User: The target is an IclR family transcriptional regulator from Streptomycetaceae.

Target sequence: MSTASRGREDGLLGSGGPGGGPFGTLRRALRLLEAVDRRPDGATLAELARELTLPQEQVRLLAEELETEGYLVGLDGGWALGGAFTLLGTQHREPMVRARLHHRLEELREELGAAVYFSRYHDGELSVEAVCADEQAPAVHEWADFRATAHASAIGKCLLAQLDHDARLDHLARHPAARLTARTITETDRLLHRLDRQPATVPVLDLQEYSMDTVCAAVPIVAGSTVGCLATSLPVAQAHRLREAAELLAARATPLMLAMAV

Starting nanobody, numbered sequentially: QVQLQESGGGLVQAGGSLRLSCAASGSIGYIFREGWYRQAPGKQRELVAAILSDGRPLYANSVKGRFTISRDNAANTVYLQMNSLKPEDTAVYYCNVITVDDDDNLDLYWGQGTQVTVSS

The two are predicted to dock like this:
Amino acid sequence: MSTASRGREDGLLGSGGPGGGPFGTLRRALRLLEAVDRRPDGATLAELARELTLPQEQVRLLAEELETEGYLVGLDGGWALGGAFTLLGTQHREPMVRARLHHRLEELREELGAAVYFSRYHDGELSVEAVCADEQAPAVHEWADFRATAHASAIGKCLLAQLDHDARLDHLARHPAARLTARTITETDRLLHRLDRQPATVPVLDLQEYSMDTVCAAVPIVAGSTVGCLATSLPVAQAHRLREAAELLAARATPLMLAMAV
Amino acid sequence: QVQLQESGGGLVQAGGSLRLSCAASGSIGYIFREGWYRQAPGKQRELVAAILSDGRPLYANSVKGRFTISRDNAANTVYLQMNSLKPEDTAVYYCNVITVDDDDNLDLYWGQGTQVTVSS
């Protein structure tokens, strides 16, 4: 790549200033990236040369190599940070955020004594992103595909309630409301009316609508640029615990959202 | 508001029977579930029997075949018929009603409890 073809460019950049040792070119490239990062609208060649105290021709060569590698992108008269710079940071951030999410959900599961779920709605579909459960607090058995049955679950109804009217209609056209139990709401107008009426301060419930064996509650949570929800489930024999579990879930939603902010 | 009045507890010899009653009064929303729970000294409250929203009974394994839950819709009363009682059935028995309104507000109502004591 460029280092193989330019591996001995020290002569072009060497001896001209501080850091003329074997890593001078590397240090200058890093300083160049930092200088561009400080300028939200991008940086001109003249600005960079002045800030770095380097000849304009030398800055141009460095910037062109960084542009070739994707760390800079050319503008009229200058450069801004390129996509490779952004992608580099996100690769480590995603695993750390996911690990932090799982840790917080596990703490909540222990506090509730019940299974806990984090879910998102993006690209027109529901996705269960994390589940924390154990033998004494088992997760809901997915006997019907959660993606296709959002109308019947606390998770799904909570996510749909956060969409605008057109997005709700689009979802229900792609996923017709099947009857899963005698309690499932299957009429589109009735479901939409229920979602419109849902008070913002009241957790969304699933009382045997998805399965006769479970009761669930969900609360909305902002997940980056997409809608999300935090949910819990209990066996129907423990339905007497659902109100308290839902209240705790709501109380923990804001701290969880803050812990996930990046 | 829903008020629950329990009756039918007491002292009985092992092998005997008791019938608990729970009469509900007041402004009742949609009933999701009605049931009986019990709590023995030093133990956690546990479900004994419930009538699910579709009318099916649910029983704890420890009471299956001995206890029967039923509902009298006209009297707004839930009964627990307890047969073949054992000393380990000794507990305070609580009636529980779970309601849900049109806005998904859950309300839980508990009776004051009635003591059942089974002598050996």

Reply: All structures and binding effects here are inferred by computation, not observed.

User: What happens with binder substitutions Asp103 to Leu and Leu108 to His, in CDR3? Asp103 forms a salt bridge with target Arg197 and touches Pro199; Leu108 lies against target His240 and Arg243.

Reply: A large predicted loss, leaving the starting design as the current lead. No reliable pose emerges. Losing either the charge pair or the nonpolar contact could be responsible.

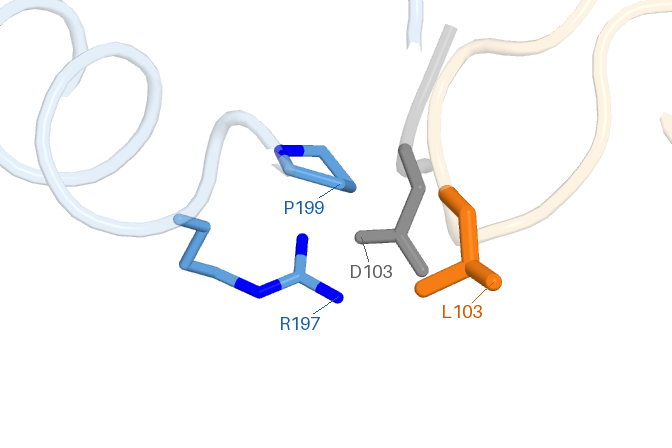
Asp103 to Leu, overlaid on the earlier pose near Arg197 and Pro199, with the old side chain gray, the new orange and target residues blue. Throughout, dashed lines are the polar contacts of just the one model drawn; the text counts only contacts that most of the models share.

User: And Arg33 to Tyr with Asp102 to Ser? In CDR1, Arg33 hydrogen-bonds to target Val236's backbone; in CDR3, Asp102 grazes target Arg194 and Arg197.

Reply: This candidate ranks far lower. Its placement is uncertain, so contacts cannot explain why.

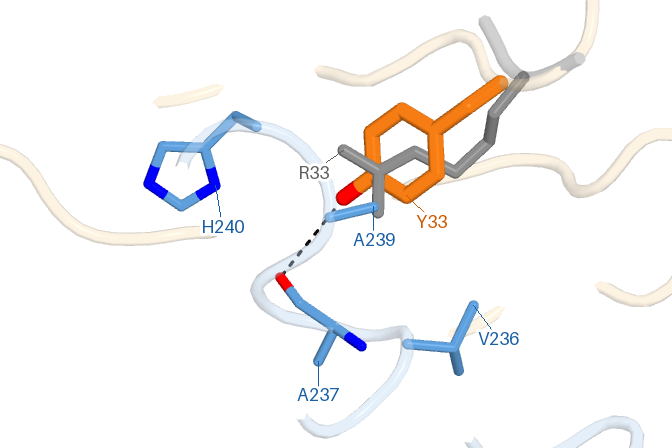
Arg33 to Tyr near Val236, Ala237, Ala239 and His240.

User: Ser53 to Gly with Leu106 to Phe? Ser53, in CDR2, brushes target Arg183; Leu106, in CDR3, nestles among target Leu205, Leu242 and Arg243.

Reply: Predicted binding is much weaker, with no dependable pose. The ring may crowd Leu106's site, or glycine may loosen CDR2.

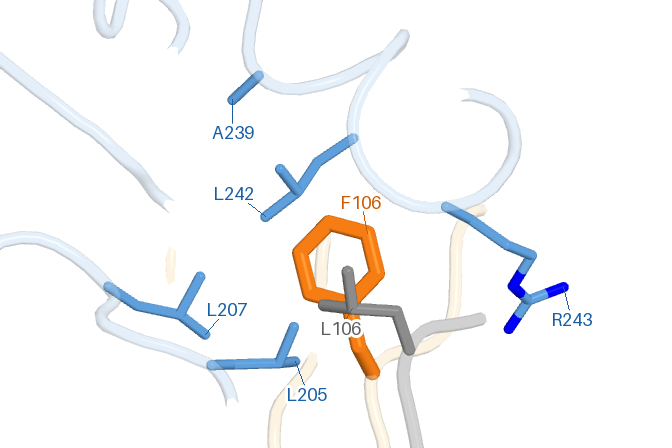
Leu106 to Phe near Leu205, Leu242 and Arg243.

User: What about Ser53 to Asp, beside that same arginine, with Asp104 to Gly? Asp104 pairs with target Arg194, rests on Leu205 and hydrogen-bonds to its backbone.

Reply: The ranking is about level, so the current lead stays. Asp53 forms a salt bridge with Arg183, perhaps offsetting the lost one. Gly104 makes only glancing contact, and binder Ile98 and Val100 slip off target His240 and Leu207, respectively.

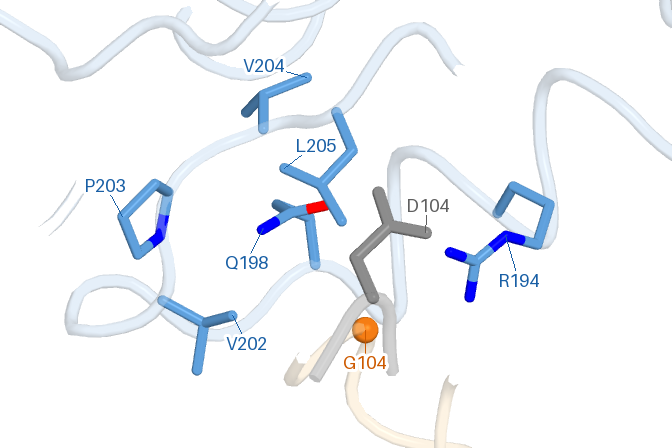
Asp104 to Gly near Arg194, Val202 and Leu205.

User: Suppose Asp103 to Glu, at the bridge to target Arg197, accompanies Leu106 to Phe, against target Leu242.

Reply: The calculation strongly disfavors it and finds no trustworthy pose. Both Phe106 candidates fare badly, suggesting limited room there, though neither isolates that substitution.

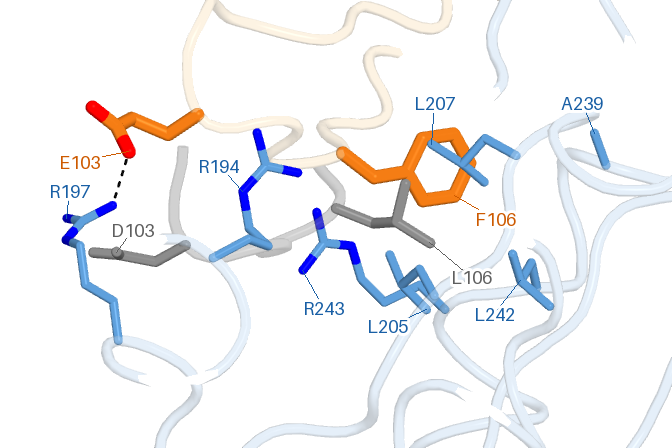
Leu106 to Phe and Asp103 to Glu near Arg197, Leu205, Leu242 and Arg243.

User: Leu52 to Ile with Asp107 to Ile? Leu52, in CDR2, skims target Gln208 and Val236; Asp107, in CDR3, forms a salt bridge with target Arg243.

Reply: These are predicted to weaken binding greatly. The pose is unresolved, but isoleucine cannot balance the arginine's charge, which may matter.

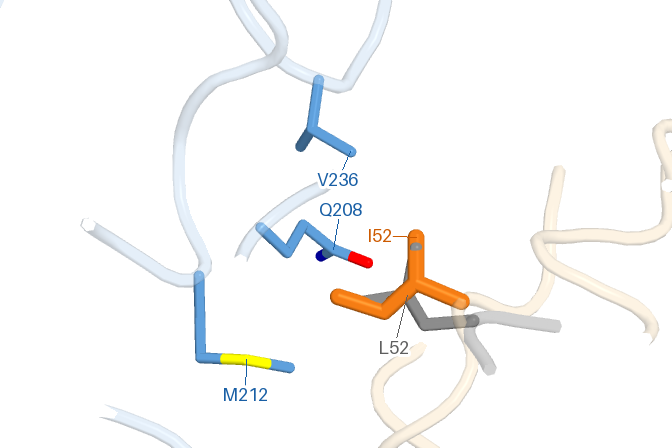
Leu52 to Ile near Gln208, Met212 and Val236.

User: How about Asp102 to Thr with Asp104 to Leu? The first lightly touches target Arg194 and Arg197; the second pairs with Arg194.

Reply: The predicted loss is large, without a credible pose. Removing two negative charges beside these arginines is a plausible cause.

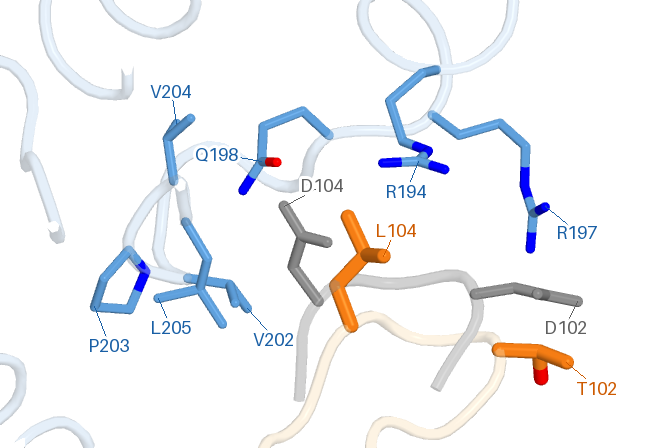
Asp104 to Leu and Asp102 to Thr near Arg194, Arg197 and Leu205.

User: Arg33 to Gln with Arg56 to Tyr? Arg33 bonds to target Val236's backbone, and Arg56, in CDR2, just reaches target Met212.

Reply: This candidate ranks higher and becomes the current lead. Gln33 only grazes Val236 and Ala239, and Tyr56 has no lasting contact, but binder Leu52 now settles against Val236. Shedding two positive charges may suit this arginine-rich surface.

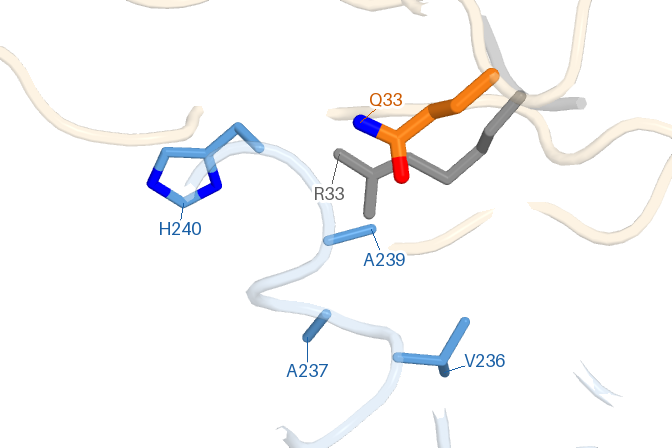
Arg33 to Gln near Val236, Ala239 and His240.

User: From there, Leu52 to Phe with Asp102 to Glu? Leu52 rests on target Val236, while Asp102 hardly reaches target Arg194 and Arg197.

Reply: A predicted gain, and both enter the current lead. Phe52 keeps the Val236 contact. Glu102 forms a salt bridge with Arg197 and a backbone hydrogen bond with Arg194. Its longer reach probably helps, though the ring may also contribute.

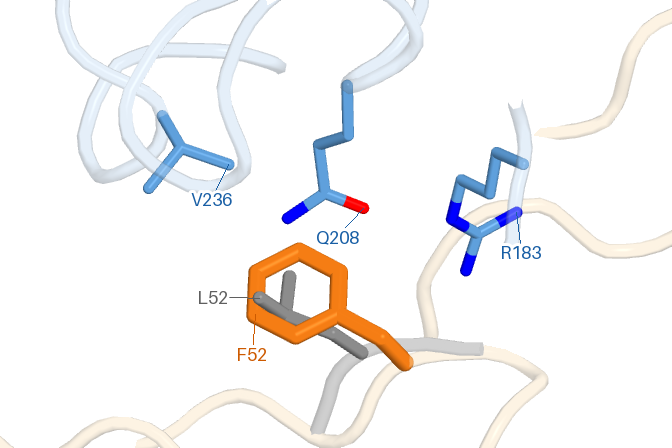
Leu52 to Phe near Arg183, Gln208 and Val236.

User: Leu58 to Tyr with Asp104 to Pro? Leu58, in CDR2, covers target Ala237; Asp104 holds target Arg194 and Leu205.

Reply: Predicted binding is essentially unchanged, and neither is kept. Tyr58 still covers Ala237, and Pro104 touches Leu205. The binder loses Asp104's polar bonds, Glu102's bond to Arg194, Asp103's salt bridge and Asn105's contact with target Val202. New contacts, Tyr56 with Met212 and Asp103 with Val202, may compensate.

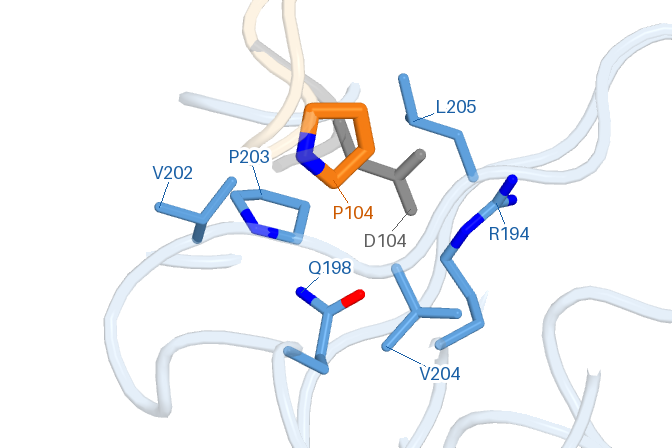
Asp104 to Pro near Arg194, Val202 and Leu205.

User: What of Asp103 to Leu with Asp104 to Ile, replacing the partners of target Arg197 and Arg194?

Reply: The pair is disfavored by the calculation. Leu103 lies against target Arg194 and Leu207, with a backbone hydrogen bond to Arg194. Ile104 meets Pro199 and Val202, while binder Asn105 leaves Val202. These contacts apparently cannot replace two salt bridges.

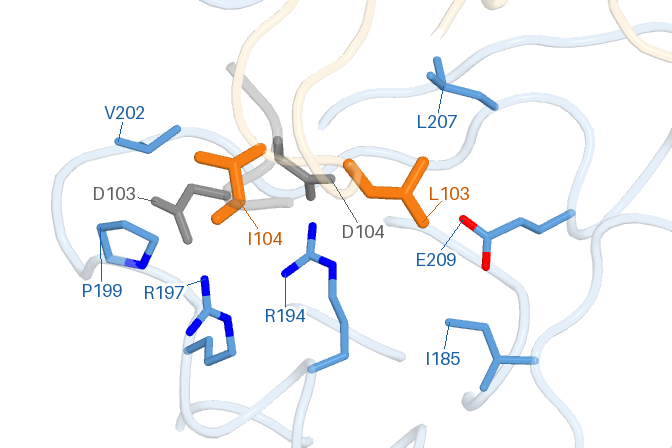
Asp104 to Ile and Asp103 to Leu near Arg194, Arg197, Pro199, Val202 and Leu207.

User: Asp104 to Gly with Asn105 to Arg? Asp104 grips target Arg194 and Leu205, and Asn105 leans on target Val202.

Reply: It ranks about the same, so the current lead stands. Arg105 retains the Val202 contact, Gly104 makes little contact, and Glu102 loses its bond to Arg194. Asp104's salt bridge seems dispensable in some combinations.

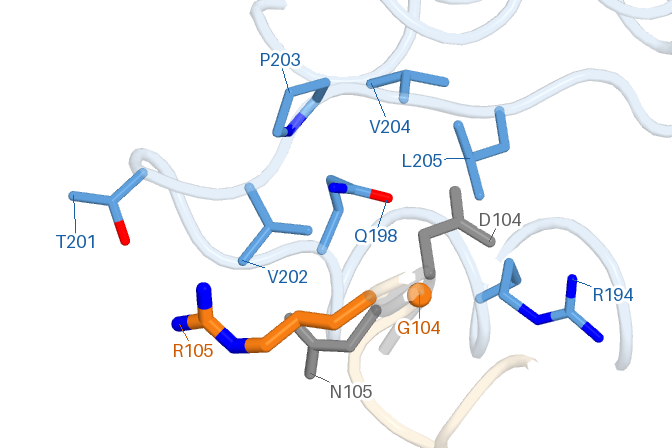
Asp104 to Gly and Asn105 to Arg near Arg194, Val202 and Leu205.

User: And Asp54 to Met with Asn105 to Arg? Asp54, in CDR2, brushes target Arg183 and Met212; Asn105 touches target Val202.

Reply: Predicted binding is stronger, making this the current lead. Met54 lies against Ala182 and Arg183, while Arg105 stays on Val202. Methionine's flexible, nonpolar chain plausibly adds useful packing, though its effect is not isolated.

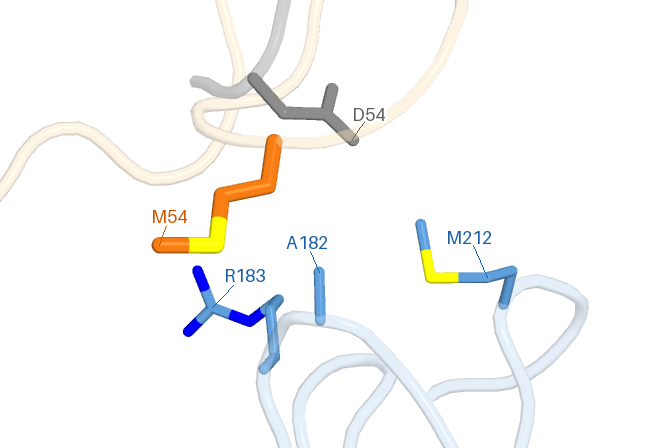
Asp54 to Met near Ala182, Arg183 and Met212.

User: Phe32 to Lys with Arg105 to Phe? Phe32, in CDR1, sits among target Arg183, Leu207, Gln208 and Val215; Arg105 contacts target Val202.

Reply: This ranks far lower, with no convincing pose. Lysine would put positive charge in a partly hydrophobic site beside an arginine, a likely penalty, although Phe105 could share the blame.

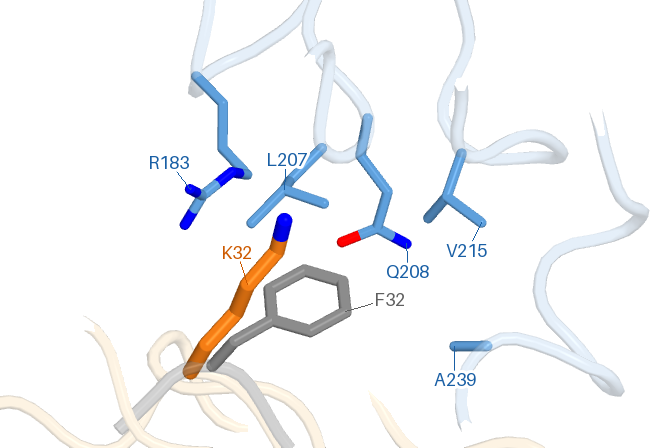
Phe32 to Lys, overlaid on the earlier pose near Arg183, Leu207, Gln208 and Val215.

User: Leu58 to Asn with Leu108 to Asn? Leu58 covers target Ala237, and Leu108 lies along target His240 and Arg243.

Reply: They are predicted to weaken binding and are dropped. Asn58 merely grazes Val236, while Asn108 hydrogen-bonds to His240's backbone. That bond seemingly cannot repay the lost nonpolar packing.

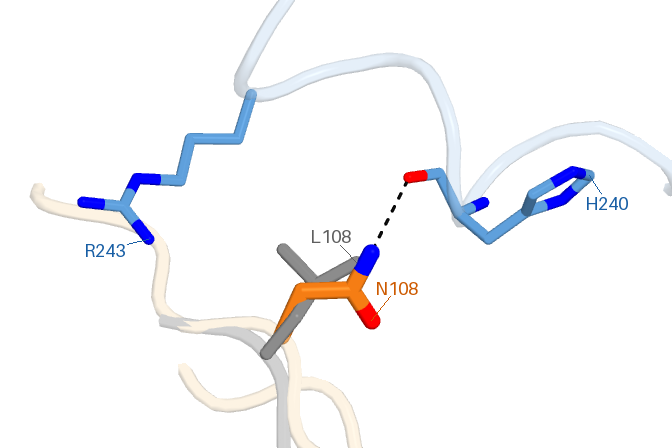
Leu108 to Asn near His240 and Arg243.

User: Which design ranks highest overall, and what does this target want?

Reply: The current lead, carrying Gln33, Phe52, Met54, Tyr56, Glu102 and Arg105, ranks far above the start and has a confidently predicted interface: QVQLQESGGGLVQAGGSLRLSCAASGSIGYIFQEGWYRQAPGKQRELVAAIFSMGYPLYANSVKGRFTISRDNAANTVYLQMNSLKPEDTAVYYCNVITVDEDDRLDLYWGQGTQVTVSS

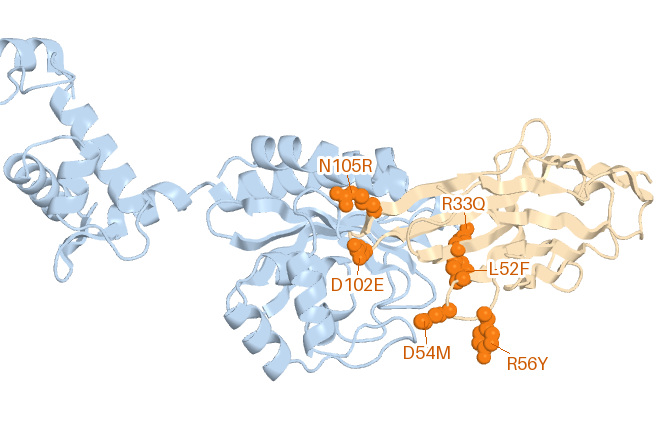
The final complex, with the target pale blue, the binder pale orange and side chains differing from the start as orange spheres.

The predictions favor an acidic CDR3 facing the target's arginines: Glu102 and Asp103 at Arg197, Asp107 at Arg243, and the more replaceable Asp104 at Arg194.

They also favor nonpolar packing: binder Phe32 on target Leu207 and Val215, Phe52 on Val236, Met54 on Ala182 and Arg183, Leu58 on Ala237, Leu106 between Leu205 and Leu242, and Leu108 on His240. Binder Tyr37, Ile98 and Trp110 also surround His240, though none is varied.

Since substitutions come in pairs, individual effects remain uncertain. The predictions argue against removing several CDR3 acids together, enlarging Leu106, or putting polar or charged side chains at binder positions 32, 58 and 108.